A phenylalanine in a surface loop marks this site on a DUF7683 domain-containing protein from Gammaproteobacteria. Other aromatic side chains and two glutamate-bearing loops share the face that the binder, an antibody Fv, is modelled against.

Target sequence: MIDFKYKVRRYIAEYSEETEELIAEHELIDFDLNKFKIEFGEINPEQPMFGCYPISPSNISFLEKYLGNELKWDFQKSSFFVEARAI

Starting design: VH: QVQLQQSGPRLVRPSQTLSLTCAISGDSITRRNLLWSWIRQSPSRGLEWLGRTFYHKEWFNYYAVSVKSRITVNPDTSRNQFTLQLNSVTPEDTALYYCARSHGDVFLRGDSGYWGQGTLVTVSS VL: QSALTQPASVSGSPGQSITISCTGTSSDVGGSILFSWYQQHPDKAPKVLLYDDSKRPSGVSSRFSGSKSGNTASLTISGLQAEDQADYHCSSDHLVRKWVFGGGTKLTVL

The predicted pose of the binder on its target:
Amino acid sequence: MIDFKYKVRRYIAEYSEETEELIAEHELIDFDLNKFKIEFGEINPEQPMFGCYPISPSNISFLEKYLGNELKWDFQKSSFFVEARAI
Amino acid sequence: QVQLQQSGPRLVRPSQTLSLTCAISGDSITRRNLLWSWIRQSPSRGLEWLGRTFYHKEWFNYYAVSVKSRITVNPDTSRNQFTLQLNSVTPEDTALYYCARSHGDVFLRGDSGYWGQGTLVTVSS
Amino acid sequence: QSALTQPASVSGSPGQSITISCTGTSSDVGGSILFSWYQQHPDKAPKVLLYDDSKRPSGVSSRFSGSKSGNTASLTISGLQAEDQADYHCSSDHLVRKWVFGGGTKLTVL
């Protein structure tokens, strides 16, 4: 998998549905690119998931395995995305 | 060669629903990492992104805050097209409407240049 | 009101250089994901002129250049020509969740 070749920071970005501003970034621990590609439907073998992947309520139980702290999921107040940023 | 062909009525009465269609040729609406958007343009507001639909394992929609209570963007995979539905229109919704294809993947950034021909929609009594 | 602020108009003479500014927030400009400039001639859809701050698509003249300092981006057109008379829009695409445009700048070539 491509991810183990890159130095990237993987996190959940939380944006306000009202203001569209970034509220928080929630770090993902022990990120597994293969498992995330399956969960978020990325089939391109060249894609290291450097884009912006929307999170729905069906993803919560999967994602909570990779969060150090409990995240308060409020999809009416916020939108959530799996994102990456180079270190 | 990718082309986006727009169709729909050019006159809509206040309080009615504005409906436009964007037909895609040379590409597939289900191609991964593509975003299918509606943008409008008026003298008072300039270019204004309204919303988009895209497919990543399931269909997603994101809408501009200014219209999200009234807008729906729907894919039609069988006809390889997507639609705009804007409810409860007022004269302030009078604009030139465009559909557009862009990429949701940072590796493909330079390919945001596929726009429909534009449809001028007038909202008046 | 646009989240990206551009001058309403600029003008220049053939052969001169002009610059169009675009100012916004750090998320829209300084730290943007995909910042672009569009050229729009009358009665036509916008055409991408520069992407990723300063990169030119195939077929776009090197007379068009882009730069960014803090939360202000600039489009510079050197060797101004009559066909450069058009509207110019800055744009910040946040990839998926929103796409923001400037108010546009009308360039007149005198």

All structures and outcomes here are computed from predicted complexes and their interfaces, and none is measured. Binder residues carry HC (heavy chain) or LC (light chain), unprefixed residues are the target's, and numbering is sequential along each chain. Each step is compared with the reference, the best design so far.

## Step 1: HC F60R

In CDR-H2, HC F60 rests against target P54. Against the starting reference, the swap to arginine is predicted to be worse. The variant has no reliable pose to inspect, but a charged side chain is plausibly a poor partner for the nonpolar proline ring.

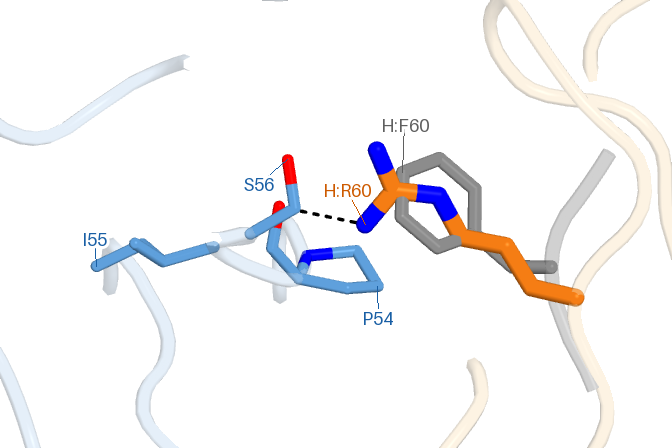
HC F60R near target P54, I55 and S56, with the old side chain gray, the new one orange and target residues blue. These views use one predicted model apiece and draw its polar contacts as dashes; the text counts only contacts that most of the models share.

## Step 2: HC F60V/D105L

These swaps shrink the partner of P54 and replace HC D105, which hydrogen-bonds to Q47. Our model suggests that they greatly hinder recognition, and it cannot place the variant confidently. Leucine cannot make the aspartate's hydrogen bond, a possible cost that cannot be separated from the valine's effect.

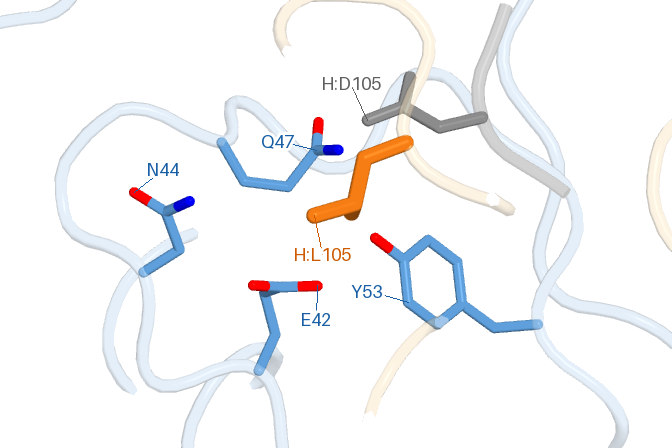
HC D105L with target E42, N44, Q47 and Y53.

## Step 3: LC L95Y/R97Q

In CDR-L3, LC L95 grazes C52, while LC R97 lies against Y15 and F81 and hydrogen-bonds to the E20 backbone. The variant is expected to underperform the reference. Its pose is uncertain; glutamine may cover the aromatic rings less well, or tyrosine may crowd C52.

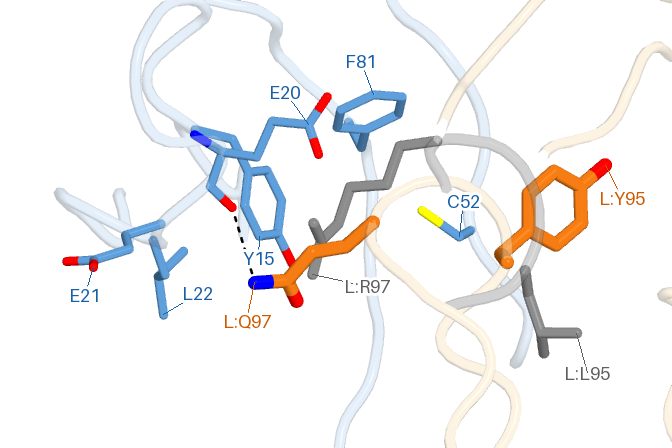
LC L95Y/R97Q with target Y15, E20, C52 and F81.

## Step 4: HC R32S/N33G/F60Y

HC R32 contacts I43, HC N33 brushes E42, Q47 and Y53, and HC F60 meets P54. The computed result is about equal to the reference, which stays. HC S32 hydrogen-bonds to E42, the glycine has no stable contact, HC Y60 keeps P54, and LC L95 settles against C52. Gains and losses may be cancelling.

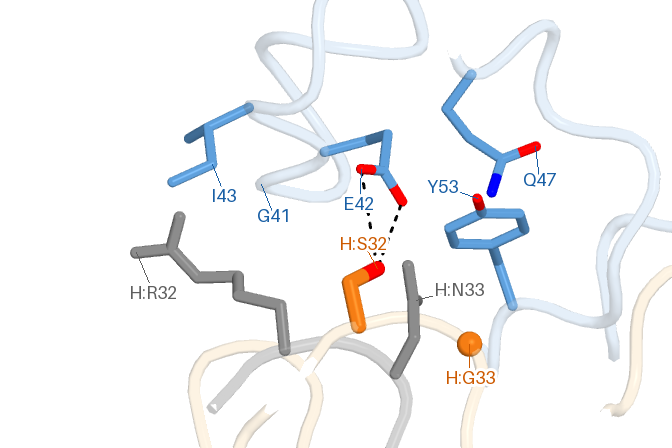
HC R32S/N33G with target E42, I43, Q47 and Y53.

## Step 5: HC F60Y

This swap alone adds a hydroxyl to the ring facing P54. Our model suggests that it greatly enhances recognition, and the variant becomes the reference.

The tyrosine still rests on P54. Elsewhere, HC H56 gains a hydrogen bond to the F40 backbone, and HC V65 contacts E18 and bonds to E20 through its own backbone. The hydroxyl has no evident partner, so the benefit may come from better overall seating. By comparison, HC R32S/N33G appears to have offset this gain in step 4.

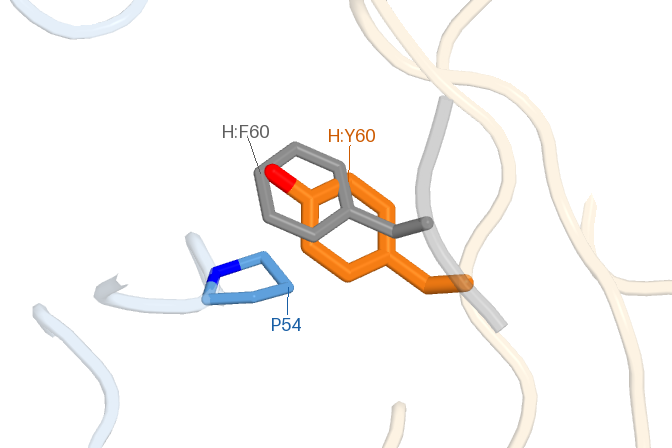
HC F60Y beside target P54.

## Step 6: HC F107Y/R109P

In CDR-H3, HC F107 sits against I2, P48 and F50, while HC R109 has no stable target contact. The variant is predicted to fall far short of the reference. The tyrosine keeps P48 and F50 but loses I2, the pose shifts, and LC G31 and LC H94 let go of R85 and Y15, respectively. A hydroxyl may suit this nonpolar patch poorly, or proline may distort the loop.

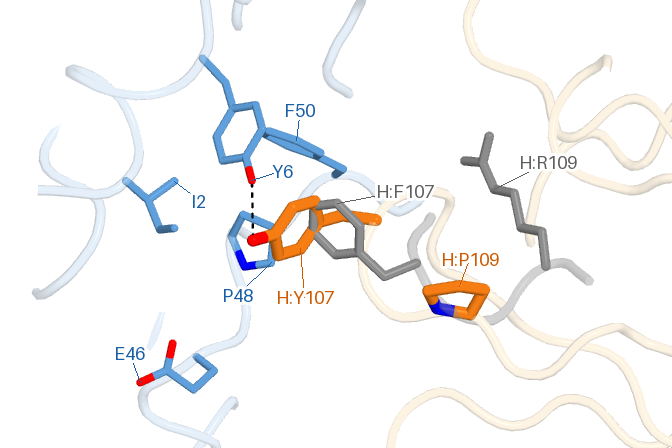
HC F107Y/R109P with target I2, Y6, P48 and F50.

## Step 7: HC Y60I/LC L95I

Isoleucine replaces both HC Y60, on P54, and LC L95, at the edge of C52. The prediction is roughly level with the reference, so neither swap is kept. Both contacts persist, while HC H56 and HC K57 add packing against F40 and HC F107 reaches A86. P54 apparently accepts an aliphatic partner too.

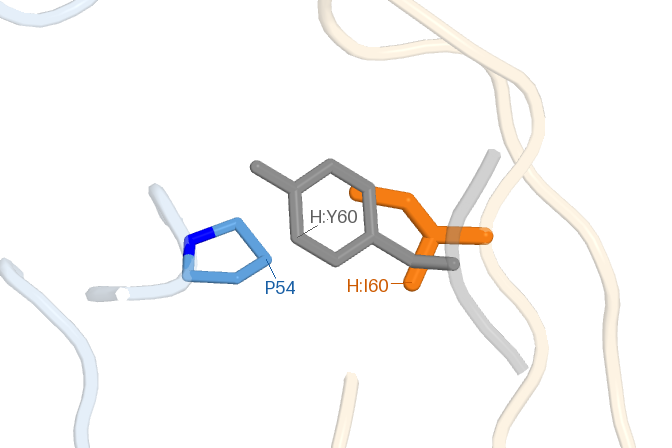
HC Y60I beside target P54.

## Step 8: HC N33E/LC G31F/LC K98R

HC N33 lightly touches E42, Q47 and Y53, and the LC G31 backbone bonds to R85. LC K98 lies along E20 and bonds to its backbone. Our model suggests that the swaps enhance recognition, and all three enter the reference.

LC F31 spreads over L22, I23, A24 and E25, LC S32 now supplies a backbone bond to R85, and LC R98 keeps the lysine's contacts. HC E33 bonds to Q47, which HC D105 releases, but sits near the like charge of E42. The added packing may outweigh that repulsion, though no swap is isolated.

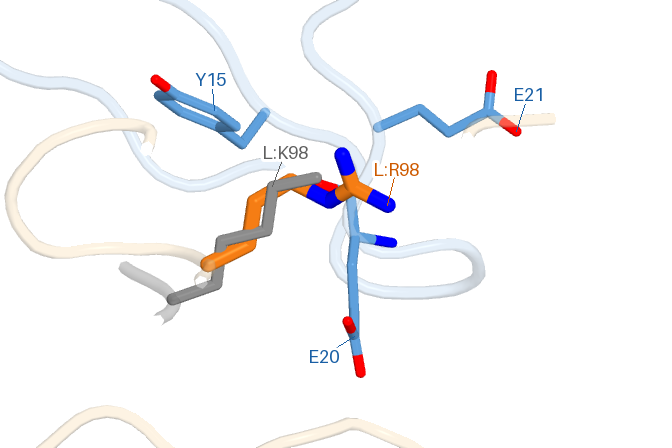
LC K98R with target Y15, E20 and E21.

## Step 9: LC L34A/H94V/R98Y

LC L34 grazes R85, LC H94 contacts Y15 and L22 and bonds through its backbone to Y15, and LC R98 bonds to the E20 backbone. The variant is expected to underperform the reference by a wide margin. The alanine still grazes R85, and the valine and tyrosine both meet Y15, but those hydrogen bonds disappear. Losing them, along with a positive charge beside the acidic loop, is a likely cost.

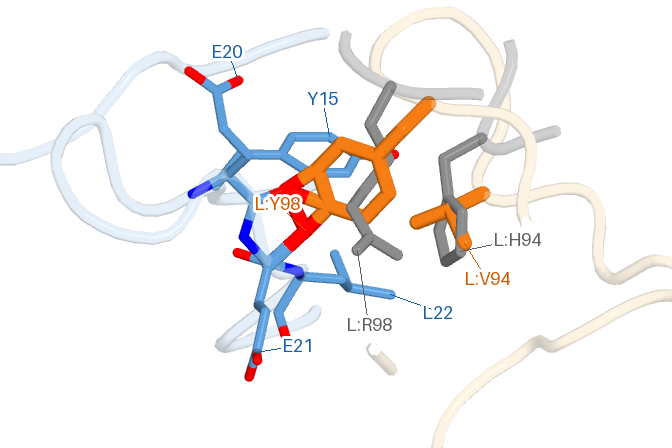
LC H94V/R98Y with target Y15, E20, E21 and L22.

## Step 10: HC R32Y/LC S32R/LC R98D

In this reference, HC R32 forms a salt bridge with E42 and bonds to the G41 backbone, LC S32 engages R85, and LC R98 engages E20. The computed outcome is far worse. HC Y32 and LC D98 make only glancing contacts, and LC R32 brings its positive charge close to R85. Each swap weakens the charge match with the target, so all may contribute.

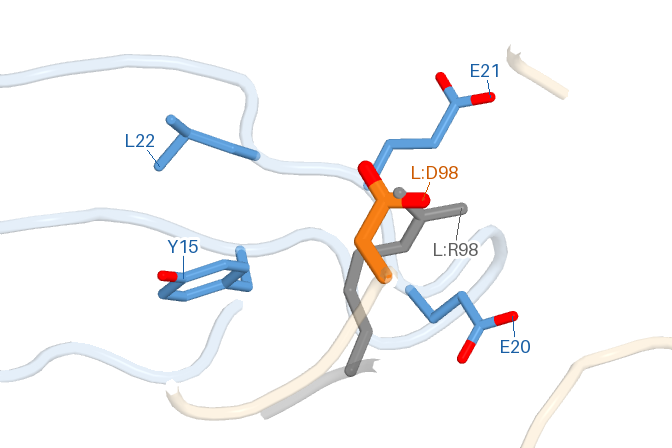
LC R98D with target Y15, E20, E21 and L22.

## Step 11: HC V106D/HC F107L/LC V96N

HC V106 contacts F50 and R85 and shares a backbone hydrogen bond with F50. HC F107 nestles among Y6, V8, F50 and A86, and LC V96 covers C52 and F81. Our model suggests that the swaps severely hinder recognition. No dependable pose emerges, but making both valines polar while removing a ring probably undermines the hydrophobic contacts.

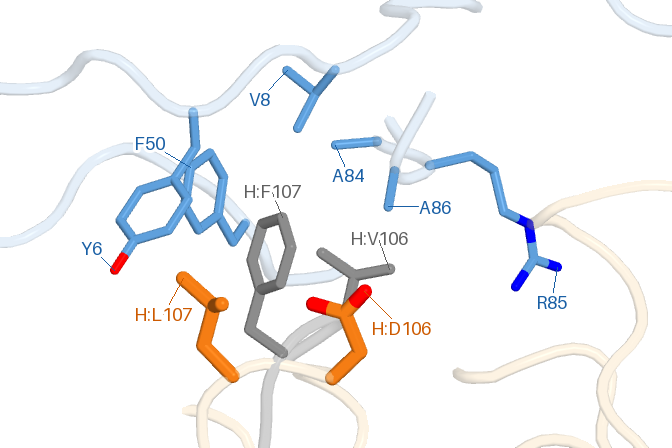
HC V106D/F107L laid onto the earlier design's pose, with target Y6, V8, F50, R85 and A86.

## Step 12: HC H56L/V106A/R109H

HC H56 leans on Y53, HC V106 holds F50 and R85, and HC R109 has no lasting contact. The variant is predicted to perform far below the reference. Leucine keeps Y53, but the alanine and the new histidine have no steady partner, the pose moves, and HC F107 loses V8. Alanine may be too small to seat CDR-H3, although the other swaps could also matter.

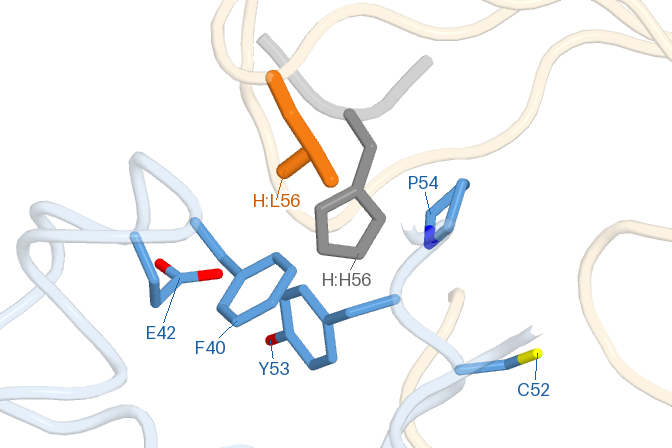
HC H56L with target F40, E42, Y53 and P54.

## Step 13: HC E33N/G104N

HC E33 bonds to Q47 close to the negative E42, and HC G104 skims F50 and G51. Against the reference, the prediction is better, and both swaps carry forward.

The restored HC N33 hydrogen-bonds to E42. HC N104 fits against G51 and C52 and bonds to the C52 backbone, while HC H56 regains its bond to the F40 backbone. Relieving repulsion and filling space with a hydrogen-bonding amide are both plausible reasons, and their shares are unknown.

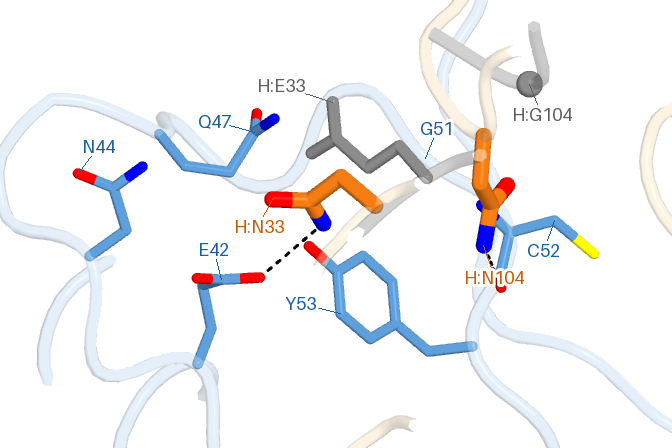
HC E33N/G104N with target E42, Q47, G51 and C52.

## Step 14: HC H56Q/F107L

HC H56 contacts E42 and Y53 and bonds to the F40 backbone, while HC F107 spans Y6, V8, F50 and A86. Our model suggests that this pair strongly impairs recognition. Glutamine keeps Y53 and bonds to E42 and the G41 backbone. Leucine reaches only F50, and HC V106 loses its backbone bond there. The smaller side chain probably underfills the patch, though the glutamine may share the blame.

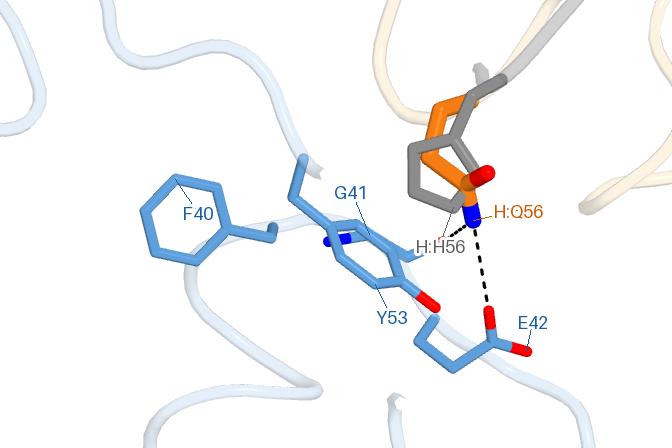
HC H56Q with target F40, G41, E42 and Y53.

## Step 15: LC R97K

LC R97 lies against Y15 and F81 and forms a salt bridge with E17. With lysine, the binder is expected to underperform the reference. The same contacts remain, so they do not explain the drop. Arginine's flat guanidinium group may suit the aromatic neighbors better than a compact amine does.

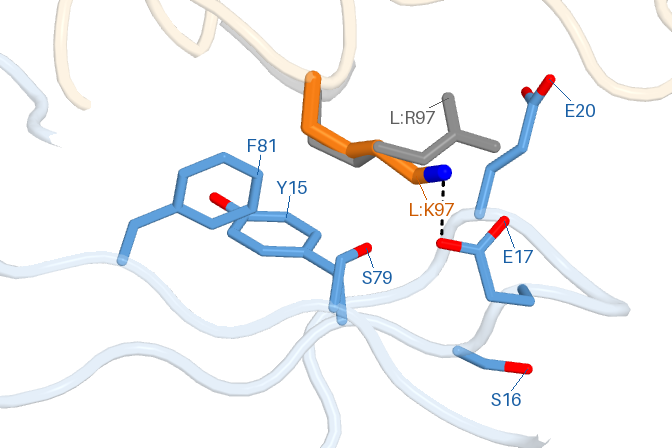
LC R97K with target Y15, E17 and F81.

## Step 16: HC N33G/HC H56Q/LC I33E

HC N33 bonds to E42, HC H56 engages F40, E42 and Y53, and LC I33 rests on R85. The computed result is worse than the reference. Glutamine bonds as in step 14, but neither the glycine nor the glutamate holds a contact, despite the positive charge of R85. HC V65 and HC K68 also lose contacts with the acidic loop, suggesting that the loosening spreads across the interface.

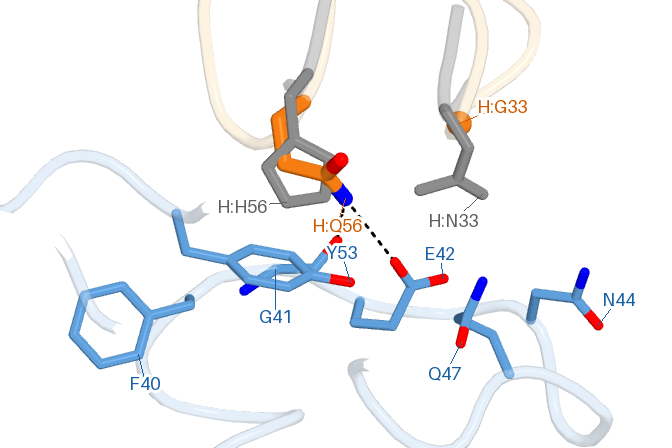
HC N33G/H56Q with target F40, G41, E42 and Y53.

## Step 17: HC N33V/LC L95I

HC N33 hydrogen-bonds to E42, and LC L95 sits against C52. Our model suggests that the swaps leave recognition about the same, and the reference stands. Isoleucine keeps C52, while valine only brushes Q47. HC V106 loses its F50 backbone bond and HC F107 loses Y6 and V8, so the contacts do not account for the level result.

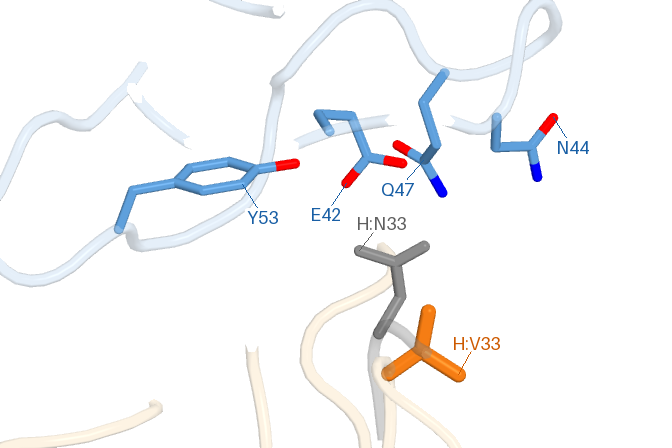
HC N33V with target E42, N44, Q47 and Y53.

## What the predictions favor

The best design is that of step 13, which differs from the start by HC F60Y/G104N and LC G31F/K98R. It is predicted to be far better than the start, with a confidently modelled interface.

Final design: VH: QVQLQQSGPRLVRPSQTLSLTCAISGDSITRRNLLWSWIRQSPSRGLEWLGRTFYHKEWYNYYAVSVKSRITVNPDTSRNQFTLQLNSVTPEDTALYYCARSHNDVFLRGDSGYWGQGTLVTVSS VL: QSALTQPASVSGSPGQSITISCTGTSSDVGFSILFSWYQQHPDKAPKVLLYDDSKRPSGVSSRFSGSKSGNTASLTISGLQAEDQADYHCSSDHLVRRWVFGGGTKLTVL

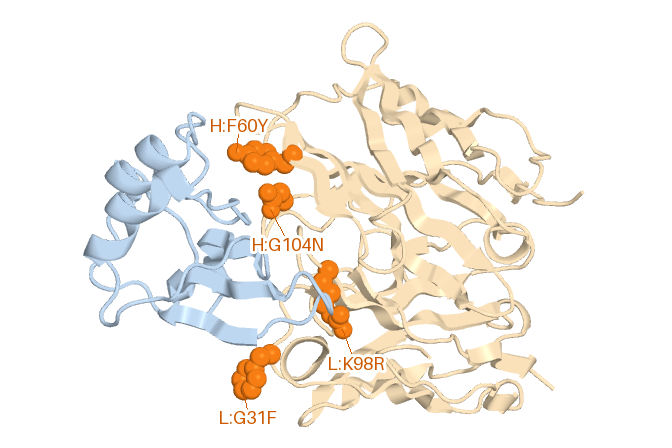
The whole final complex, with the target pale blue, the binder pale orange and side chains that differ from the start as orange spheres.

The predictions favor hydrophobic side chains around F50, C52 and F81: phenylalanine at HC 107 and valines at HC 106 and LC 96, although these were varied only alongside other swaps. Against P54, tyrosine at HC 60 gives the clearest single gain, and isoleucine does about as well in a paired swap.

Near the acidic loop from E17 to E21, they favor positive side chains at LC 97 and LC 98, with arginine preferred to lysine at LC 97. The best design also uses HC H56 and HC N104 to hydrogen-bond to the target backbone, and LC H94 to engage Y15. The value of the LC F31 ring is less certain, since that residue retains only a backbone bond to R85 in the final model. HC 33 and LC 95 appear to tolerate some variation.

The predicted liabilities are charge against P54, like charges facing E20, E42 or R85, and smaller or more polar side chains at HC 106 and HC 107.